Biochemist: The target is a bacterial isochorismatase hydrolase: MTKTALIIVDMQNDFVLPNAPHCIEGAVPIIPNIQKVLYTFREKLLPVFHVYREYRADGSDIEKTRLDDFLGGTKYCVPRTKGCEIIDGLSPMDGEYRIVKNRFSGFMNTELDFILRRLKIERIVVCGIQYPNCIRATIYDGIALGYDVTLVTDATAAQTEEIAQANIMDIRNIGVECISTELLIEQA

The starting minibinder is: DVEELEEQLEELEERLVELQKEFREKMKEADEDGDDDDDDIPEEFYRRLQALLKEHLDVWKEYREARR

This is the structural model for those sequences.
Amino acid sequence: MTKTALIIVDMQNDFVLPNAPHCIEGAVPIIPNIQKVLYTFREKLLPVFHVYREYRADGSDIEKTRLDDFLGGTKYCVPRTKGCEIIDGLSPMDGEYRIVKNRFSGFMNTELDFILRRLKIERIVVCGIQYPNCIRATIYDGIALGYDVTLVTDATAAQTEEIAQANIMDIRNIGVECISTELLIEQA
Amino acid sequence: DVEELEEQLEELEERLVELQKEFREKMKEADEDGDDDDDDIPEEFYRRLQALLKEHLDVWKEYREARR
Repeated sequence: MTKTALIIVDMQNDFVLPNAPHCIEGAVPIIPNIQKVLYTFREKLLPVFHVYREYRADGSDIEKTRLDDFLGGTKYCVPRTKGCEIIDGLSPMDGEYRIVKNRFSGFMNTELDFILRRLKIERIVVCGIQYPNCIRATIYDGIALGYDVTLVTDATAAQTEEIAQANIMDIRNIGVECISTELLIEQA
Repeated sequence: DVEELEEQLEELEERLVELQKEFREKMKEADEDGDDDDDDIPEEFYRRLQALLKEHLDVWKEYREARR
């Protein structure tokens, strides 16, 4: 049995709620599928990683290309705000991992790789938002670091279906298993 | 019974999409009117969203059990 962990990316109020400055259009419809995957991993006592974004209110740790929008507009993913919290229904439980990032990849400058290696994880199952950004970067780093990577395609979203399909194509081309929620649950 | 549970899941998923669409329209209209109640709209969305998600997960757990 391949040692497998679940990686849920950026399911935070500032990306999901309709009034959020960076609301991802496809985020709400995929939540039920993420819940199914999450429940299944919890039931099987498999490791769960909640990867989410934090930005200091002064903009000191945000990407350079996002800084002007962040300082000049509505700040988002600021620690200890409701917007930064993972949406209710996907809340982390005791014994699950919280991985805070301030870059696209869940691996970049975080403890994710360290903890996965410590747990001897061989396969990561990735879902969440958004296909062209944090999902893409995390998956590409996962492949480069030598993990088997599974993308749960209907538990992952982008701003539009066209964007989602383009990213699925590119991700599949680098050797990522791209499967539905239903098929993933059957395999588990 | 499995078929009934499957139909309930599909209906709940449709209601989820409808809820998102409804509130997107409400947010657009509130912005145009400059309504001071903008904060109430996101809070209502959150409550209704959580209720739908909880119901969906509960039905899905029953569905899995019935298929077992």

All structures and binding effects here are predictions from modelled interfaces, not measurements.

The first trial gives the binder lysine in place of Glu13, valine in place of Leu16 and phenylalanine in place of Trp60. What happens?

Structural biologist: It is predicted to bind more tightly and becomes the template, the design later changes build on. The smaller side chains keep their target partners: Val28 and Pro32 for Val16, and Lys36, Tyr39 and Ile185 for Phe60. Lys13 trades a salt bridge to target Lys36 for a like-charge approach, but touches Pro32 and hydrogen-bonds to neighbouring Asn33. No single change can take the credit.

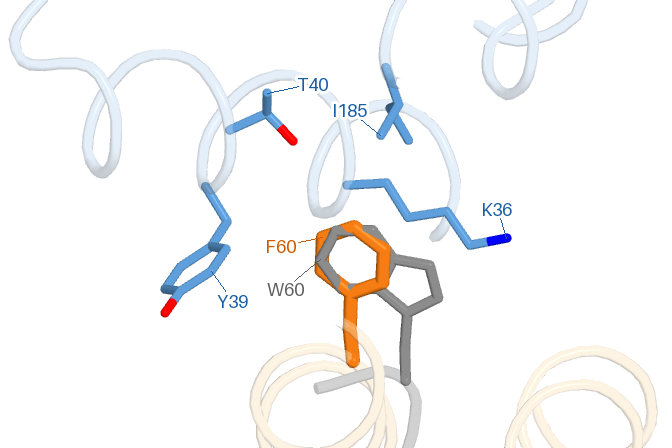
Phenylalanine (orange) in place of Trp60 (gray), with target Lys36, Tyr39 and Ile185 in blue. Only one of the repeated predictions is pictured each time, with dashes for its possible hydrogen bonds; only those that persist from model to model count as bonds in the text.

Biochemist: What about proline in place of Glu3, histidine in place of Gln20 and histidine in place of Met27?

Structural biologist: Predicted binding is about the same, so the template stays. Position 3 makes no steady contact, and His20 preserves glutamine's hydrogen bond to the backbone of target Glu25. His27 rests more fully against target Asn19, without evident benefit.

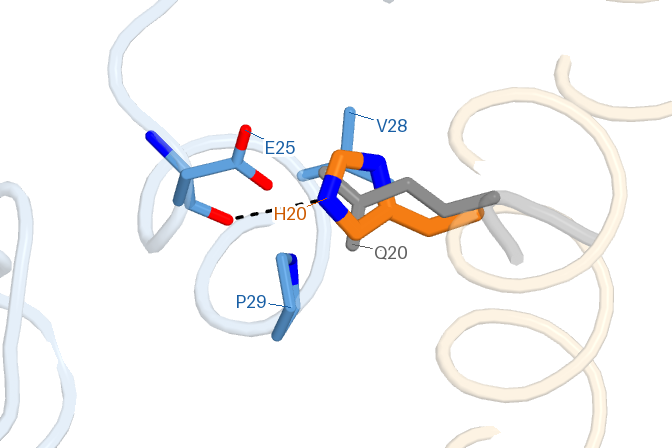
Histidine in place of Gln20, beside target Glu25, Val28 and Pro29.

Biochemist: And threonine in place of Phe23, isoleucine in place of Asp37 and glutamate in place of Tyr46?

Structural biologist: This design is predicted to bind more tightly, and all three changes enter the template. Glu46 gives up tyrosine's contacts with target Asp88 but still touches target Leu17 and gains a salt bridge to target Lys82. Thr23 and the binder's Met27 now settle against target Pro18, while position 37 stays out of contact. Either the charge pairing or the closer packing could be responsible.

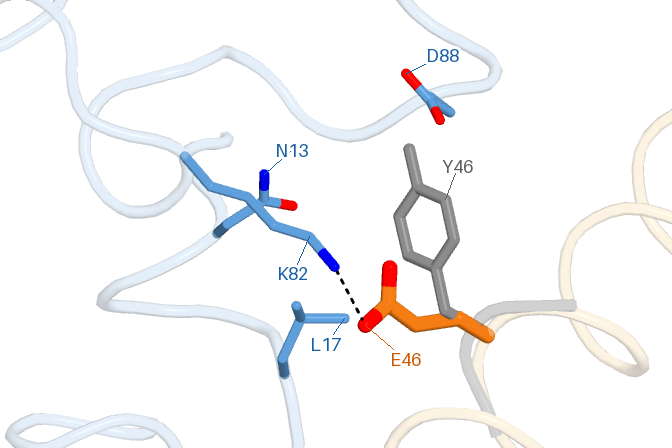
Glutamate in place of Tyr46, near target Leu17, Lys82 and Asp88.

Biochemist: How about arginine in place of Glu46, alanine in place of Phe60 and tryptophan in place of Arg64?

Structural biologist: That variant is predicted to bind far more weakly. Arg46 pairs with target Asp88 but brings positive charge near target Lys82. Ala60 only grazes target Lys36, losing the ring's packing. Trp64 spreads along the target helix but forfeits a salt bridge to its Glu43, and the added bulk apparently cannot compensate.

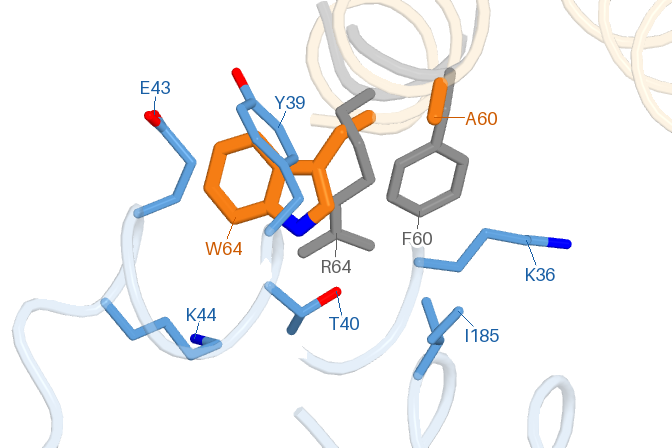
Tryptophan in place of Arg64 and alanine in place of Phe60, near target Lys36, Tyr39 and Glu43.

Biochemist: What comes of tyrosine in place of Arg24, valine in place of Phe45 and valine in place of Arg64?

Structural biologist: The prediction is that it binds more weakly than the template. Phe45 covers the target's nonpolar Leu17, Pro18 and Val28, whereas valine reaches only Pro18. The arginines' salt bridges to target Glu25 and Glu43 also disappear, so this trial alone cannot separate packing from charge.

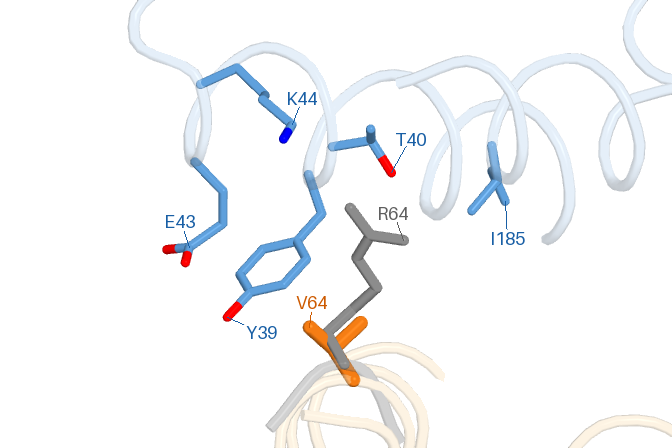
Valine in place of Arg64, near target Tyr39, Glu43 and Lys44.

Biochemist: Suppose the template gets alanine in place of Glu10, asparagine in place of Asp38 and methionine in place of Arg64?

Structural biologist: Predicted binding hardly shifts, and the template stands. Positions 10 and 38 have no steady target partners. Met64 loses the bridge to target Glu43 but lies against target Tyr39 and Ile185, suggesting that the bridge is replaceable.

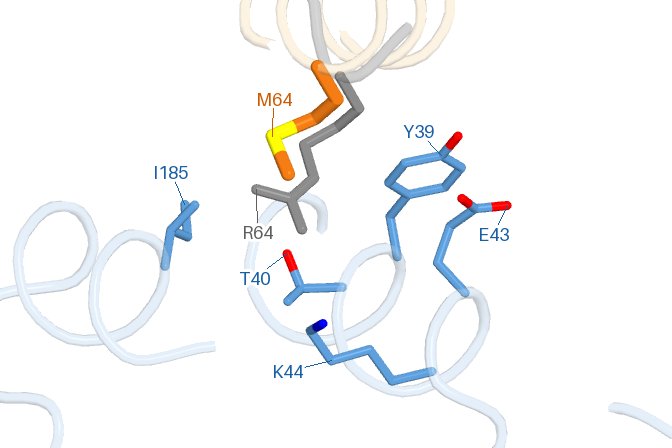
Methionine in place of Arg64, near target Tyr39, Glu43 and Ile185.

Biochemist: What of phenylalanine in place of Leu9, serine in place of Gln20 and methionine in place of Glu46?

Structural biologist: With those, the design is predicted to bind more weakly. The short Ser20 loses the hydrogen bond to target Glu25's backbone and the contact with target Pro29, while neutral Met46 cannot form the salt bridge to target Lys82. These losses seem to outweigh what the binder's Phe9 and Glu10 gain at target Lys36.

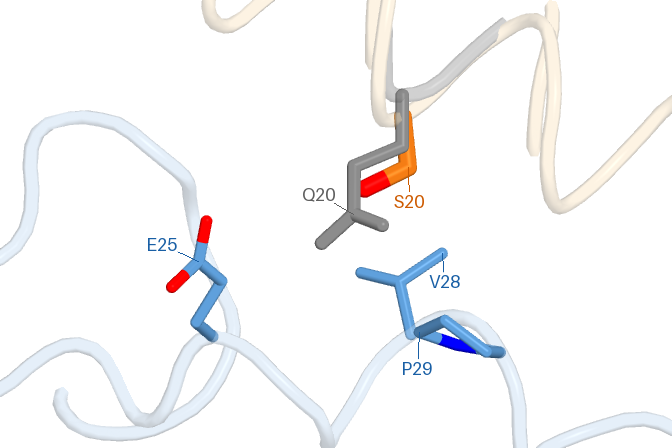
Serine in place of Gln20, beside target Glu25, Val28 and Pro29.

Biochemist: And tyrosine in place of Arg24, arginine in place of Gln50 and threonine in place of Arg64?

Structural biologist: Little difference in binding is predicted, so none is kept. Salt bridges to target Glu25 and Glu43 go, while Arg50 forms one with target Asp88 and Tyr24 leans on target Pro18 and Glu25. The fifth trial lost the same bridges, which points toward Phe45 as the costly loss there, although Arg50 may be compensating here.

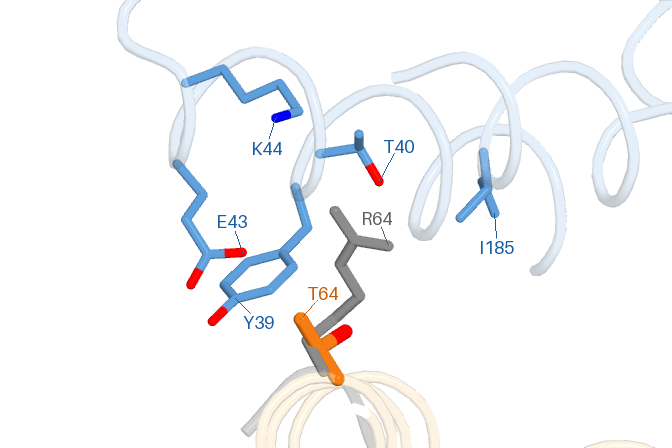
Threonine in place of Arg64, near target Tyr39, Glu43 and Lys44.

Biochemist: What follows from asparagine in place of Phe45, valine in place of Leu49 and histidine in place of Gln50?

Structural biologist: It is predicted to bind much more weakly. Polar Asn45 retains only target Pro18, and Val49 loses leucine's light contacts, though His50 still meets target Asp88. The binder's Val16 also loses its packing and Gln20 its hydrogen bond, so stripping nonpolar bulk from one helix may unsettle the other.

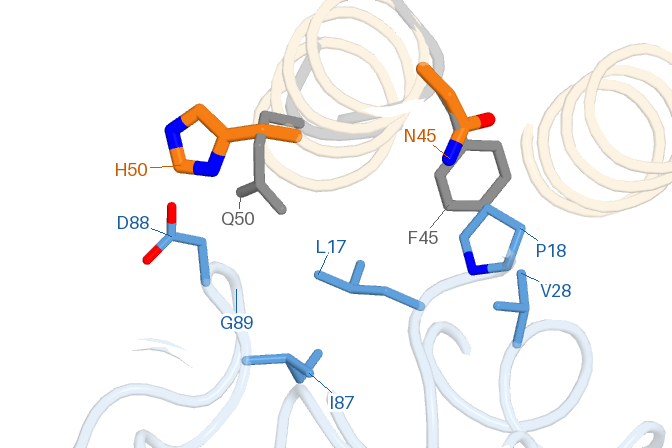
Asparagine in place of Phe45 and histidine in place of Gln50, near target Leu17, Pro18, Val28 and Asp88.

Biochemist: How about lysine in place of Arg24, asparagine in place of Gln50 and alanine in place of Glu62?

Structural biologist: This one is predicted to bind about as tightly as the template, which is retained. Lys24 conserves the salt bridge to target Glu25, Asn50 hydrogen-bonds to target Asp88 where glutamine rested against it, and position 62 makes no steady contact.

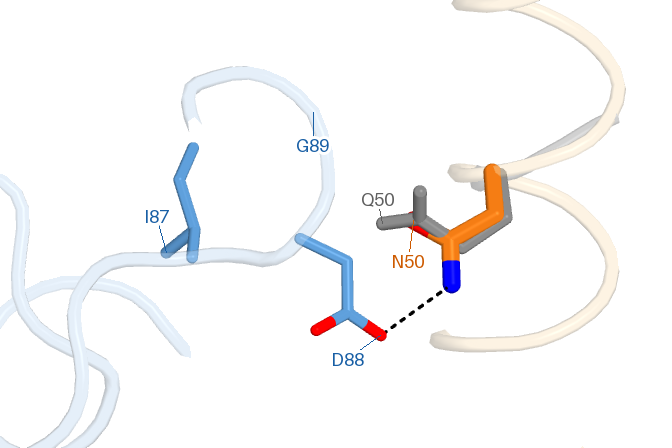
Asparagine in place of Gln50, beside target Ile87, Asp88 and Gly89.

Biochemist: And arginine in place of Phe45, methionine in place of Leu53 and tyrosine in place of Phe60?

Structural biologist: The result is predicted to bind far more weakly. Arg45 makes no lasting contact with the patch phenylalanine covered, Met53 loses target Pro32 while reaching target Gly89, and Tyr60 loses target Ile185. Giving up nonpolar contacts at all three sites is the likely cost.

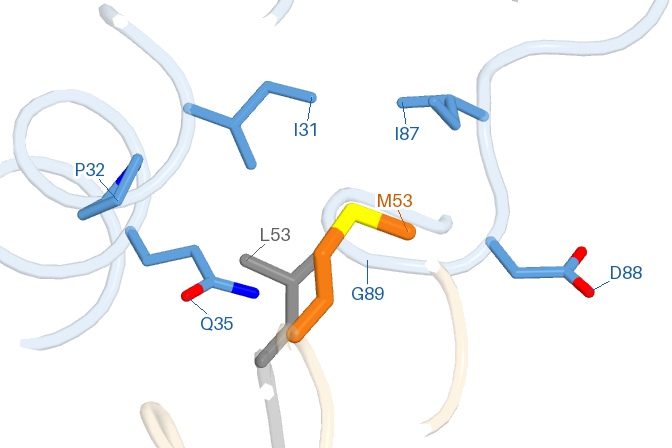
Methionine in place of Leu53, near target Ile31, Pro32, Gln35 and Gly89.

Biochemist: What about serine in place of Gln20, valine in place of Phe45 and methionine in place of Phe60?

Structural biologist: Again, the variant is predicted to bind much more weakly. Ser20 lacks the hydrogen bond to target Glu25, Val45 has no steady partner, and Met60 misses target Ile185. Hydrophobic character alone seems insufficient without the rings' size and shape.

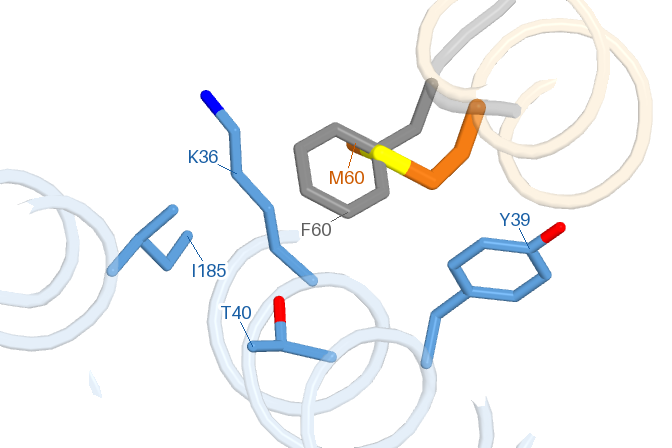
Methionine in place of Phe60, near target Lys36, Tyr39 and Ile185.

Biochemist: What happens with glutamine in place of Leu9, glutamine in place of His56 and leucine in place of Phe60?

Structural biologist: Compared with the template, it is predicted to bind more weakly. Gln9 and Gln56 add hydrogen bonds to the target's Lys36 and Pro32 backbone, respectively. However, Gln56 loses histidine's packing against Lys36, and Leu60 falls short of target Ile185. The new bonds apparently do not repay the lost packing.

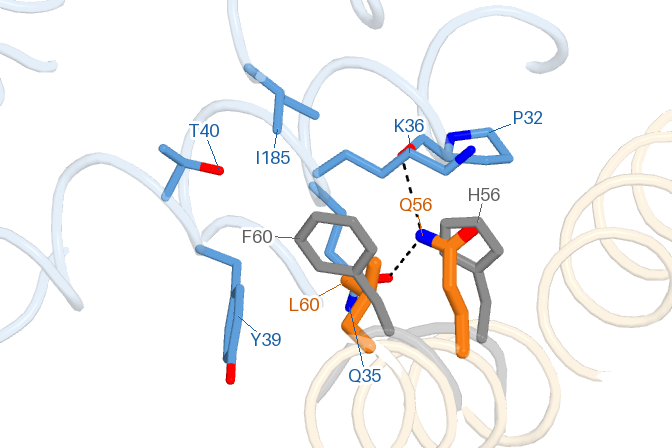
Glutamine in place of His56 and leucine in place of Phe60, near target Pro32, Gln35, Lys36 and Ile185.

Biochemist: And serine in place of Phe45, proline in place of Glu46 and isoleucine in place of Phe60?

Structural biologist: This combination is predicted to bind far more weakly. It has no reliable placement on the target, so contacts cannot explain the result. Removing both rings and putting proline in a helix are plausible causes.

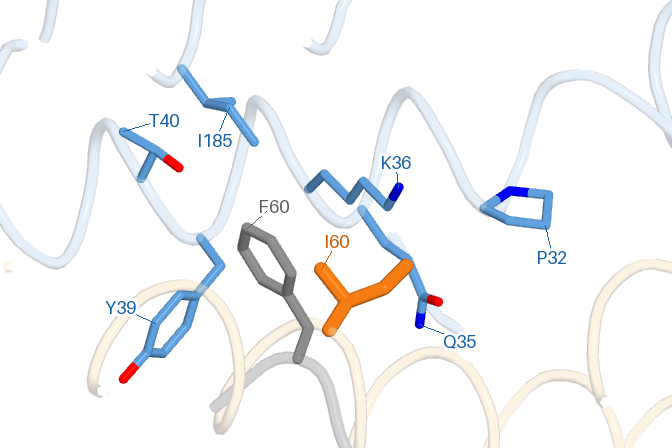
Isoleucine in place of Phe60, overlaid on the template's pose near target Lys36, Tyr39 and Ile185.

Biochemist: What of isoleucine in place of Glu46, lysine in place of Leu49 and aspartate in place of Lys61?

Structural biologist: It too is predicted to bind much more weakly, and its position on the target is uncertain. In the template, Glu46 pairs with target Lys82, Lys61 lies against target Tyr39, and Leu49 brushes target Val28, Ile31 and Ile87. A lysine among those nonpolar residues could be costly, though that is conjecture.

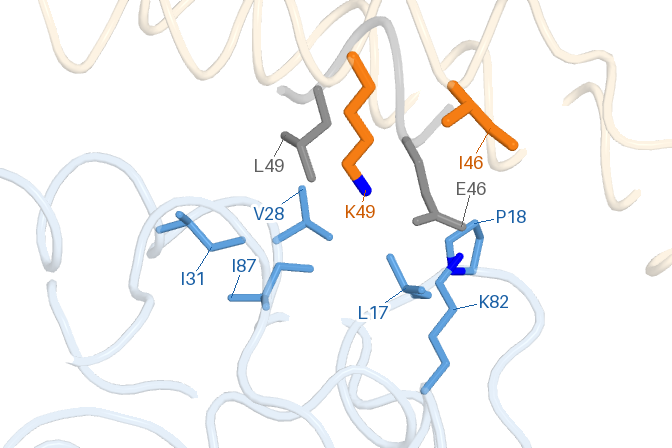
Isoleucine in place of Glu46 and lysine in place of Leu49, overlaid on the template's pose near target Val28, Ile31, Lys82 and Ile87.

Biochemist: How about tyrosine in place of Gln20, tyrosine in place of Leu53 and leucine in place of Arg64?

Structural biologist: That design is predicted to bind far more weakly. Tyr20 hydrogen-bonds to target Glu25 but loses the bond to its backbone and the contact with target Pro29. Tyr53 loses target Pro32 and a backbone hydrogen bond to target Gln35. Leu64 drops the bridge to target Glu43, a loss tolerated earlier, so the bulky tyrosines are the likelier problem.

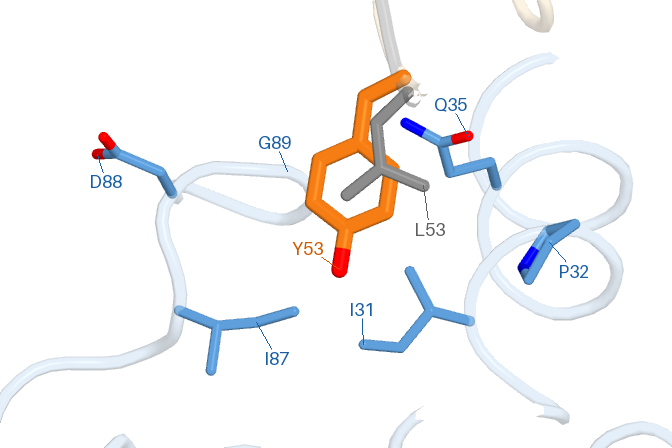
Tyrosine in place of Leu53, near target Ile31, Pro32, Gln35 and Gly89.

Biochemist: Which design comes out best overall?

Structural biologist: The template from the third trial, carrying Lys13, Val16, Thr23, Ile37, Glu46 and Phe60, which is predicted to bind more tightly than the start: DVEELEEQLEELKERVVELQKETREKMKEADEDGDDIDDDIPEEFERRLQALLKEHLDVFKEYREARR

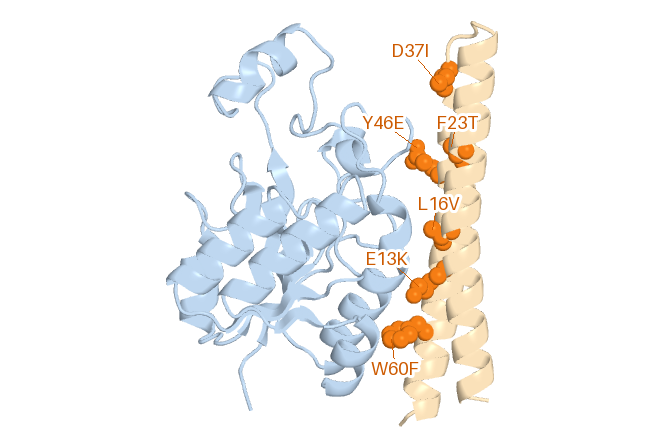
The final complex, with the target pale blue, the binder pale orange and the side chains that differ from the start as orange spheres.

Biochemist: So what does this target want from a binder?

Structural biologist: The predictions favor well-fitted nonpolar side chains on the binder's second helix: Phe45 against target Leu17, Pro18 and Val28; Leu53 against target Ile31 and Pro32; and Phe60 against target Lys36, Tyr39 and Ile185. Around them, they favor a side chain at position 20 that can hydrogen-bond to target Glu25's backbone, such as glutamine or histidine, and glutamate at 46 facing target Lys82. Binder positions 24, 50 and 64 appear more forgiving.

They disfavor small or polar replacements for Phe45, and every tested replacement for Phe60, each of which misses Ile185 wherever a pose is available. Serine at 20, tyrosine at 20 or 53, proline at 46 and lysine at 49 also look best avoided. Because the changes came in groups, each of these preferences remains an inference.